A binder for this site on the Mss4-like protein from Saccharomycetales has to satisfy several kinds of chemistry at once. A tryptophan and a scatter of aliphatic side chains offer surface to bury, a strand offers backbone hydrogen bonds, and charges of both signs lie close by. Covering the greasy parts without stranding the polar ones is the problem. All structures and outcomes described here were computed, and none was measured.

Target sequence: MSYLTYEEAKDFENAILRCPFEKCNARLIKLLPALLETKTVITGAPEMTRESTQFFKVNDVWDFDNIGVLRPAELKTELSVVGPLAKVERLLICSDCDRGPLGFAGFKDDSETDVKKLSYFLSCESVLYDKQ

Starting binder, a nanobody numbered sequentially along its chain: QVQLQESGGGLVQTGGSLRLSCKASGRTESIGEMAWSRQAPGKQREFVASIDWSDGSTYYSGSVKGRFTVSRDNAKETVYLQMNDLKPEDSAVYYCAAKAETPSSDPDIIHIYWGRGTQVTVSS

Structure prediction before any mutation:
Amino acid sequence: MSYLTYEEAKDFENAILRCPFEKCNARLIKLLPALLETKTVITGAPEMTRESTQFFKVNDVWDFDNIGVLRPAELKTELSVVGPLAKVERLLICSDCDRGPLGFAGFKDDSETDVKKLSYFLSCESVLYDKQ
Amino acid sequence: QVQLQESGGGLVQTGGSLRLSCKASGRTESIGEMAWSRQAPGKQREFVASIDWSDGSTYYSGSVKGRFTVSRDNAKETVYLQMNDLKPEDSAVYYCAAKAETPSSDPDIIHIYWGRGTQVTVSS
């Protein structure tokens, strides 16, 4: 099975992002132009499955085909300010195999508590790019 | 695991109404929220409406607010989407989705399940 590089995938019609783990590879989200436009550099992110510097912003958790959202029992203080977020509240995992982290989520404002206001970030490096 | 089956789609004239149903089966006691999304050809899937399973709170996208109503039937593990005053731009495949919590002694995990979709076509 040959997966695409990011550069190949951004030019491929309807590429799919998949769980990076062998014997899983579940669909995570379709790489539509709107998602591509969200790519941003984030430093200080939580440790991801692969070394990660770039992330897609997912506006609504319902945009995922398959995602698990983990509330870790403890987050270190280094996760308080990450990119555009004032605090990191969640890690993203594959809901099929429960492995990750594949991304993270949190709030732009430290006082925000409404989970509907979470911003989600999926690691560009911790996913596979597939033709379909 | 949670399985979702949509029904009630079809062809309707502009200004008409349809009611979609989504039956959940499997580990339905773990469901915390259900939602409807839709996708027209060549467009991104977009959120339509959701209903919180614990308190019944409902949420709507701006494009459907006032015309669509999401509701549930506690006894049947079923969610409905009542669609009124339908417009051609409402034509899409409508998908049901569920957020389900898997009990855990450590971290809480939330899984998202999707149905296969049901086609709604609104003719001029």

In the starting model, the binder's E33, A35, F47, A97, K99, I112 and W114 gathered around target W62, which sits in a helix. CDR3 ran along the target strand from G68 to P72. Salt bridges joined binder E33, R45 and D108 to target K116, D65 and R71, respectively. Each design was compared with the parent, the highest-ranked sequence up to that point, and every edit was to the binder.

The first design, I109→V in CDR3, ranked level with the parent. Isoleucine had rested against target L70 and I93, whereas valine, one carbon shorter, only grazed these and V69. The fuller contact apparently mattered little, and isoleucine stayed.

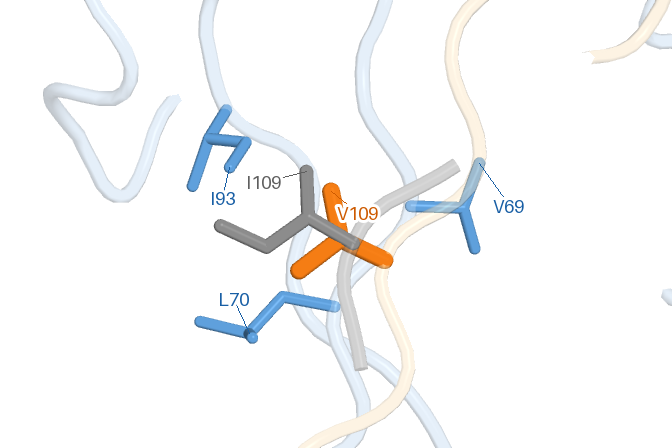
The edit I109→V near target V69, L70 and I93, with the old side chain gray, the new one orange and the target's residues blue. Only one of the repeated predictions is pictured each time, with dashes for its possible hydrogen bonds; a bond that most other predictions lack is treated as absent in the text.

Pairing K99→L with H111→L, both in CDR3, also left the ranking essentially unchanged. Leucine at 99 removed a positive charge near target K116 and touched V61 as well as W62. Leucine at 111 still lay against target S95 but could not donate histidine's hydrogen bond to its backbone, and binder W114 lost its bond to the target's F64 backbone. Gains and losses may have cancelled; neither edit was kept.

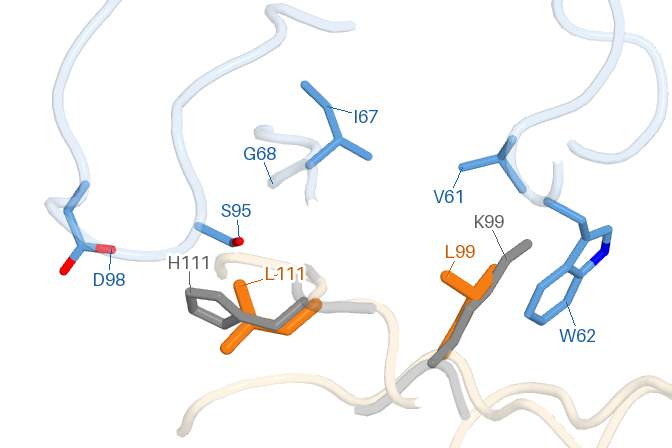
K99→L and H111→L, shown with target V61, W62, S95 and D98.

With E33→K in CDR1 and A98→T in CDR3, the design ranked far lower and could not be placed reliably on the target. E33 had touched target W62 and paired with K116, so lysine there would turn attraction into repulsion. That is a plausible cause, although threonine also added bulk where A98 had just brushed W62.

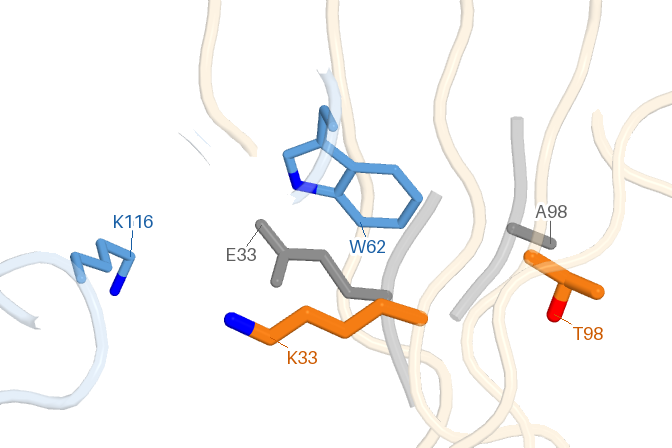
E33→K and A98→T beside target W62 and K116.

A35→E in CDR1, together with I110→V in CDR3, ranked far below the parent, and the model gave no dependable arrangement of the complex. The small A35 had sat against target W62, where a carboxylate could be costly to bury. I110 had bonded to target V69 through its backbone, which valine can also do. Suspicion therefore fell more on position 35, though the edits were not separated.

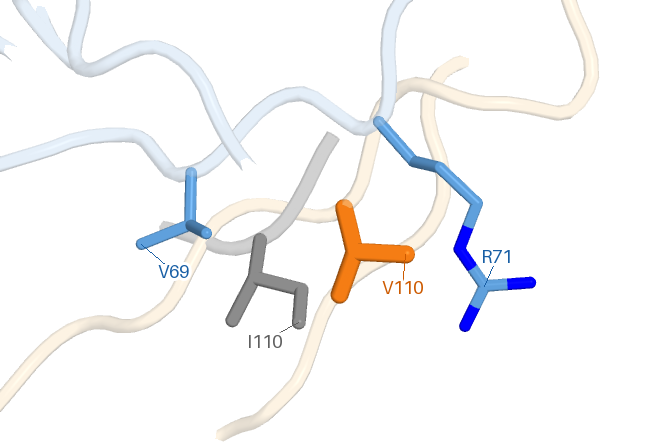
The I110→V edit, with target V69 and R71.

At the same positions, A35→T and I110→P likewise ranked far lower. Again the binding geometry was uncertain. Threonine might crowd target W62, while proline has no amide hydrogen and constrains the backbone, which could disrupt the pairing with target V69. Either edit could have been responsible.

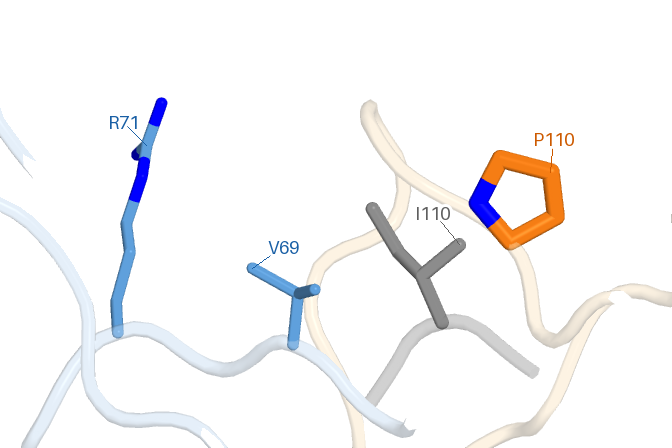
The I110→P edit, with target V69 and R71.

The CDR3 combination D106→L and I112→L ranked higher and became the parent. D106 had made no lasting contact, but leucine settled against target L70. At 112, moving the branch point outward preserved contact with target V61 and W62 and extended it to I67. Both edits added hydrophobic contact, which plausibly outweighed the loss of the hydrogen bond from binder H111 to the target's S95 backbone. How they shared the credit is unknown.

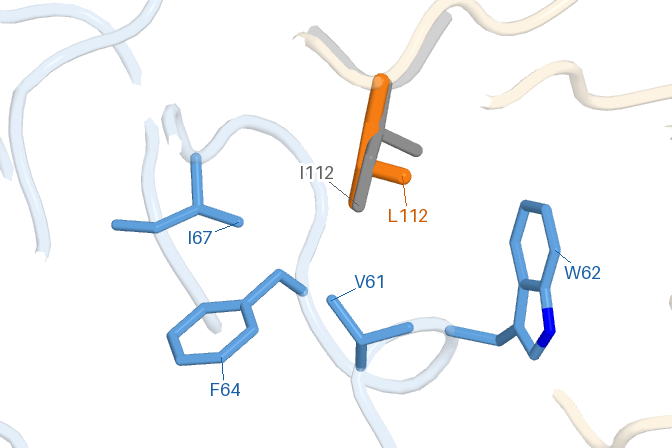
I112→L among target V61, W62, F64 and I67.

On its own, I110→E ranked higher still and was carried forward. The backbone hydrogen bond to target V69 persisted, while binder W114 lost its bond to the target's F64 backbone, so the contacts do not explain the gain. Glutamate may have suited the nearby positive charge of target R71, but no salt bridge between them appeared.

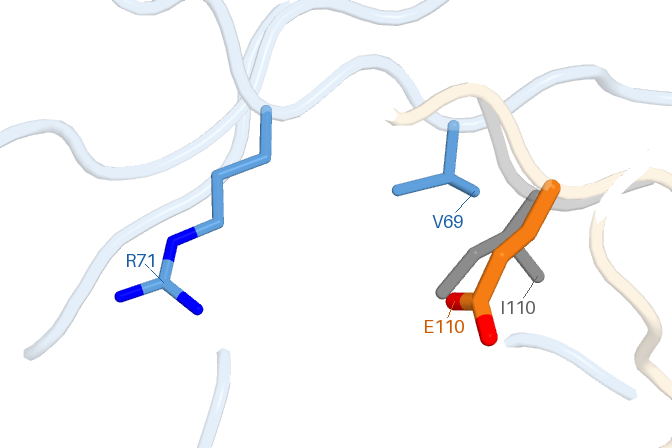
I110→E alongside target V69 and R71.

A design carrying L106→E and L112→G ranked far lower, with no trustworthy model of the bound state. In the parent, L106 covered target L70, and L112 nestled among target V61, W62, F64 and I67. Glycine left nothing to fill that hydrophobic space. Because the starting binder had managed with an acidic residue at 106, the loss at 112 seems the likelier cause.

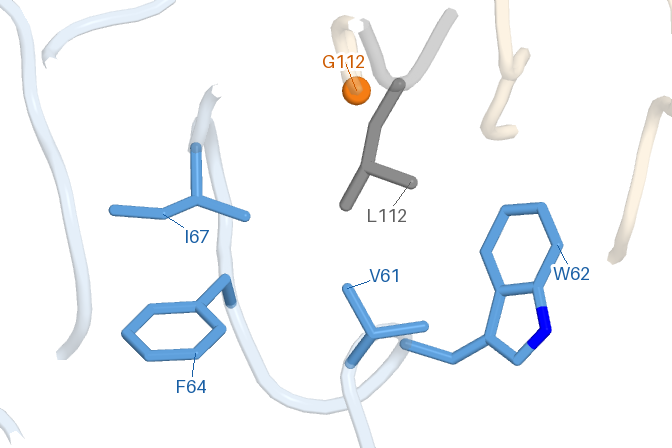
L112→G, shown with target V61, W62, F64 and I67.

The single CDR3 edit P107→G ranked far higher, giving a new parent. Proline had by then only skimmed target L70, and glycine made similarly light contact with L70 through A73. The larger changes were around it: binder L106 formed a backbone hydrogen bond with target A73, K99 reached target V61, and W114 regained its bond to the target's F64 backbone. Binder D108 and L112 gave up some contact with target R71 and I67, respectively. Glycine's backbone freedom probably let the loop lie better along the strand.

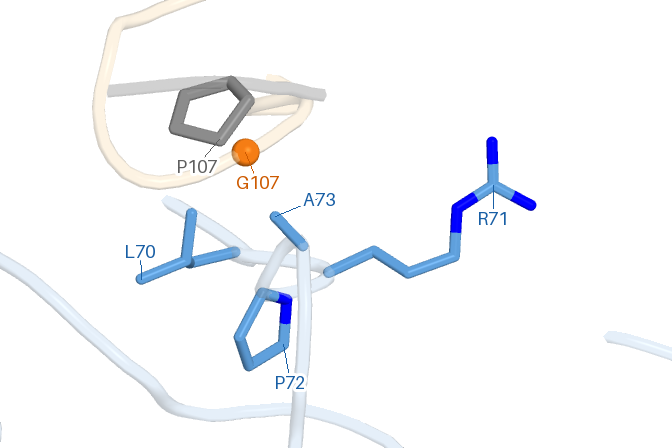
P107→G next to target L70, R71, P72 and A73.

G32→Y, in CDR1, ranked lower than this parent. Neither residue engaged the target consistently, and binder K99 lost its contact with target V61. The large ring gained no partner and may have disturbed the loop that carries binder E33, though the contacts leave the cause open.

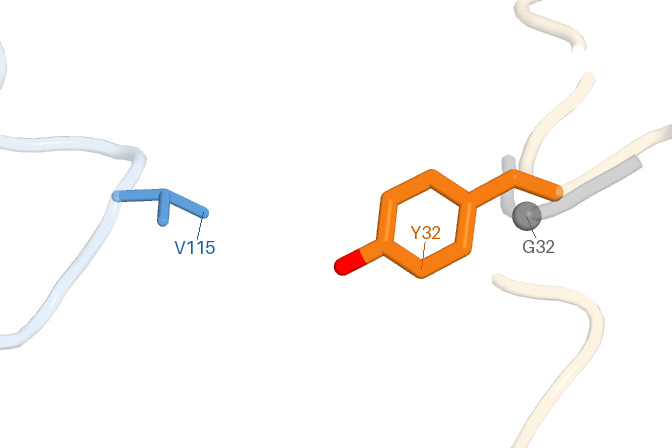
G32→Y in the vicinity of target V115.

Combining A35→R with G107→P produced a design that ranked far lower. Arginine still touched target W62, but binder F47 no longer did, and binder E33 and Y59 both lost hold of target K116. Proline at 107 had no sustained contact, and a new backbone bond from binder L112 to target I67 did not compensate. A long, charged side chain may have pried open the region around W62, but undoing the glycine edit could itself account for much of the drop.

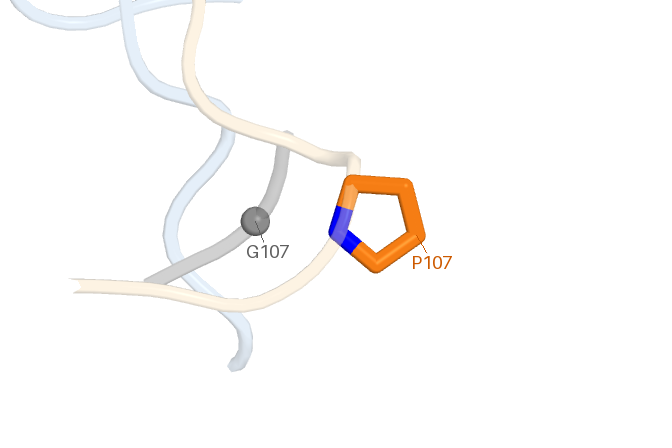
G107→P, with the old binder laid onto the new pose and no target residue close enough to be drawn.

The ranking scarcely moved with D52→F in CDR2. Aspartate had not held on to the target, whereas phenylalanine leaned on target V115 and K116, and binder S50 gained a hydrogen bond to K116. Meanwhile, binder W114 lost its bond to the target's F64 backbone. The extra contacts brought no net predicted benefit, so the parent stood.

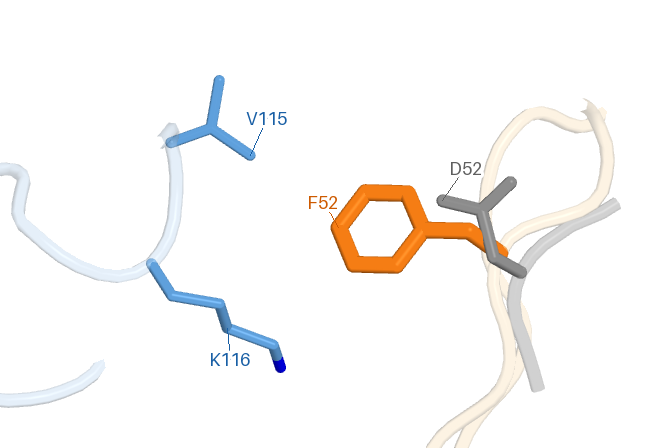
D52→F beside target V115 and K116.

Two modest substitutions, G107→A and E110→D, together ranked far lower. Aspartate kept the backbone bond to target V69, and alanine pressed against target L70, but binder L106 lost its own contact with L70. Binder K99 slipped off target V61, while L112 traded target F64 for I67 and S50 gained a bond to target K116. Even a methyl group at 107 may have shifted the loop, consistent with glycine's advantage over proline, although the shorter acid at 110 could also have contributed.

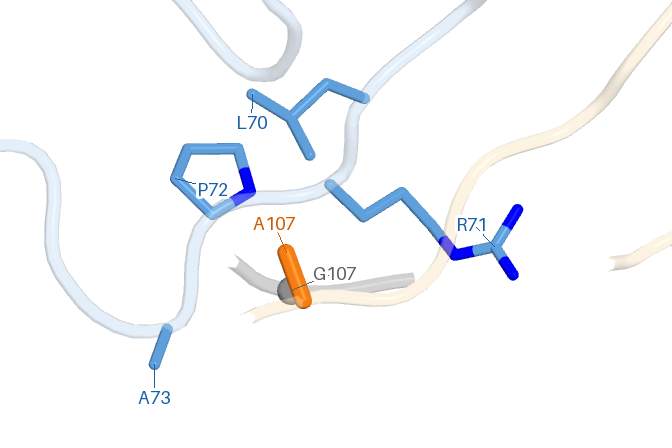
G107→A along target L70, R71, P72 and A73.

S104→I in CDR3 ranked below the parent. Neither serine nor isoleucine made a persistent target contact, yet binder L106 again came away from target L70. A bulky, branched residue here may have reshaped the loop at its neighbor's expense.

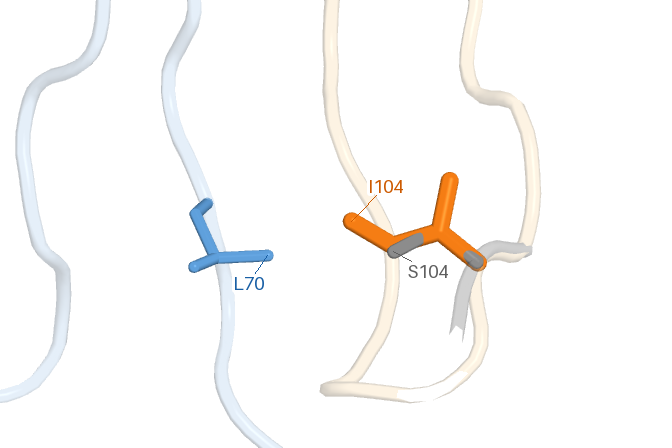
S104→I near target L70.

M34→V in CDR1 and H111→K in CDR3 jointly ranked higher, and both passed into the parent. Position 34 stayed out of the interface. Histidine at 111 had touched target S95 and hydrogen-bonded to D98; lysine kept the S95 contact, bonded to its backbone and formed a salt bridge with D98. Binder I109 and L112 also picked up target G68 and I67, respectively, while W114 lost its bond to the target's F64 backbone. A full positive charge facing an aspartate is an appealing explanation, but an indirect effect of V34 cannot be excluded.

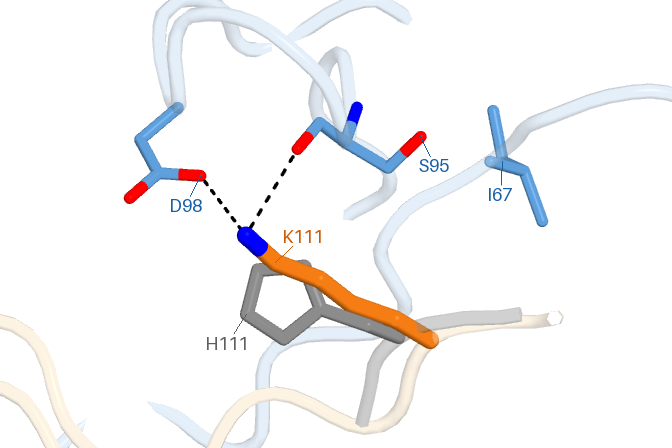
H111→K with target I67, S95 and D98.

Tried in this new background, I109→V ranked about the same as the parent. Valine retained isoleucine's contacts with target G68 and I93 and added L70. Elsewhere, binder D108 lost its salt bridge with target R71, and K99 moved away from target V61 and from the like charge of K116. These shifts made no net difference, and the edit was not adopted.

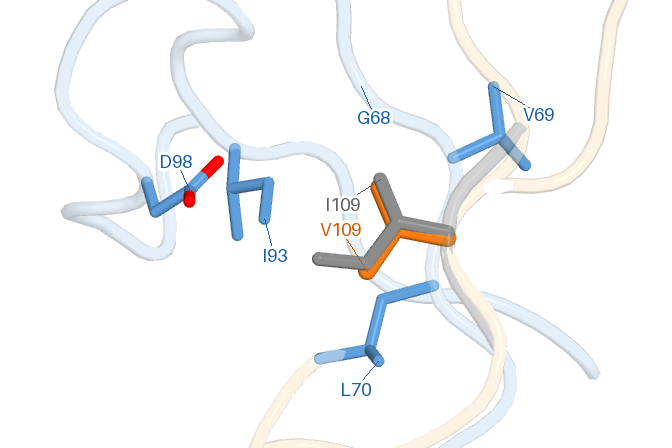
I109→V among target G68, V69, L70 and I93.

Coupling I109→V with S57→T in CDR2 also ranked on a par with the parent. Neither residue at 57 stayed in touch with the target. Valine again met target G68, L70 and I93, while binder K99 lost target V61. Position 109 thus seemed to accept either branched side chain, and the parent was retained.

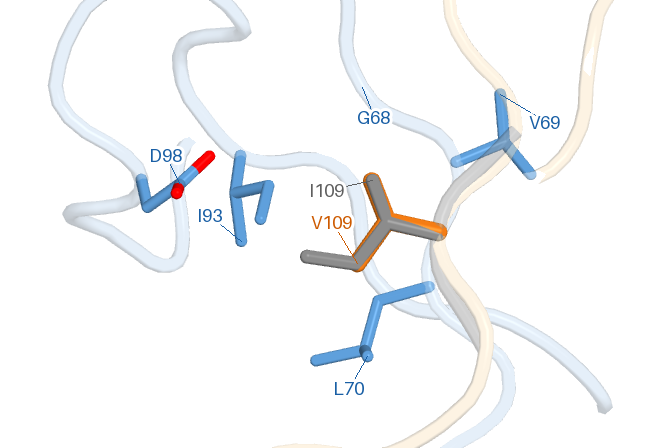
I109→V in the design that also carried S57→T, with target G68, L70 and I93.

The best design overall carried M34→V, D106→L, P107→G, I110→E, H111→K and I112→L. It ranked far higher than the starting nanobody, and its interface was predicted with confidence.

Final sequence: QVQLQESGGGLVQTGGSLRLSCKASGRTESIGEVAWSRQAPGKQREFVASIDWSDGSTYYSGSVKGRFTVSRDNAKETVYLQMNDLKPEDSAVYYCAAKAETPSSLGDIEKLYWGRGTQVTVSS

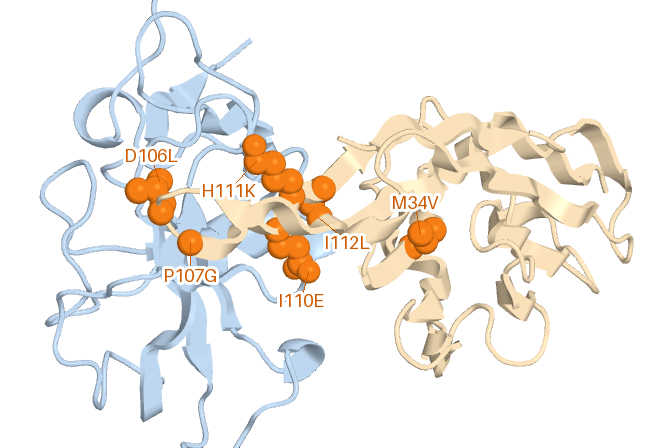
The whole final complex, with the target pale blue, the binder pale orange and the side chains that differ from the start as orange spheres.

The predictions favored a binder that enclosed target W62, with a small alanine at 35, aromatic F47 alongside, and leucine at 112 reaching toward target F64 and I67. They favored complementary charges around that center: binder E33 for target K116, R45 for D65, D108 for R71 and K111 for D98. Of these, R45 and D108 were never edited, and the D108 bridge could lapse without an evident penalty.

Along the target strand, the preferred CDR3 made backbone hydrogen bonds from positions 106, 108 and 110 to target A73, R71 and V69. It had leucine at 106 over target L70, isoleucine or valine at 109, glutamate at 110 and glycine at 107, the edit with the clearest individual benefit.

The predictions argued against proline at 107 and against the bulky additions tried at 32 and 104. They also cautioned against enlarging 35, reversing the charge at 33, putting alanine at 107, putting proline or aspartate at 110, and stripping the side chain from 112, although each of these was tested only alongside another edit.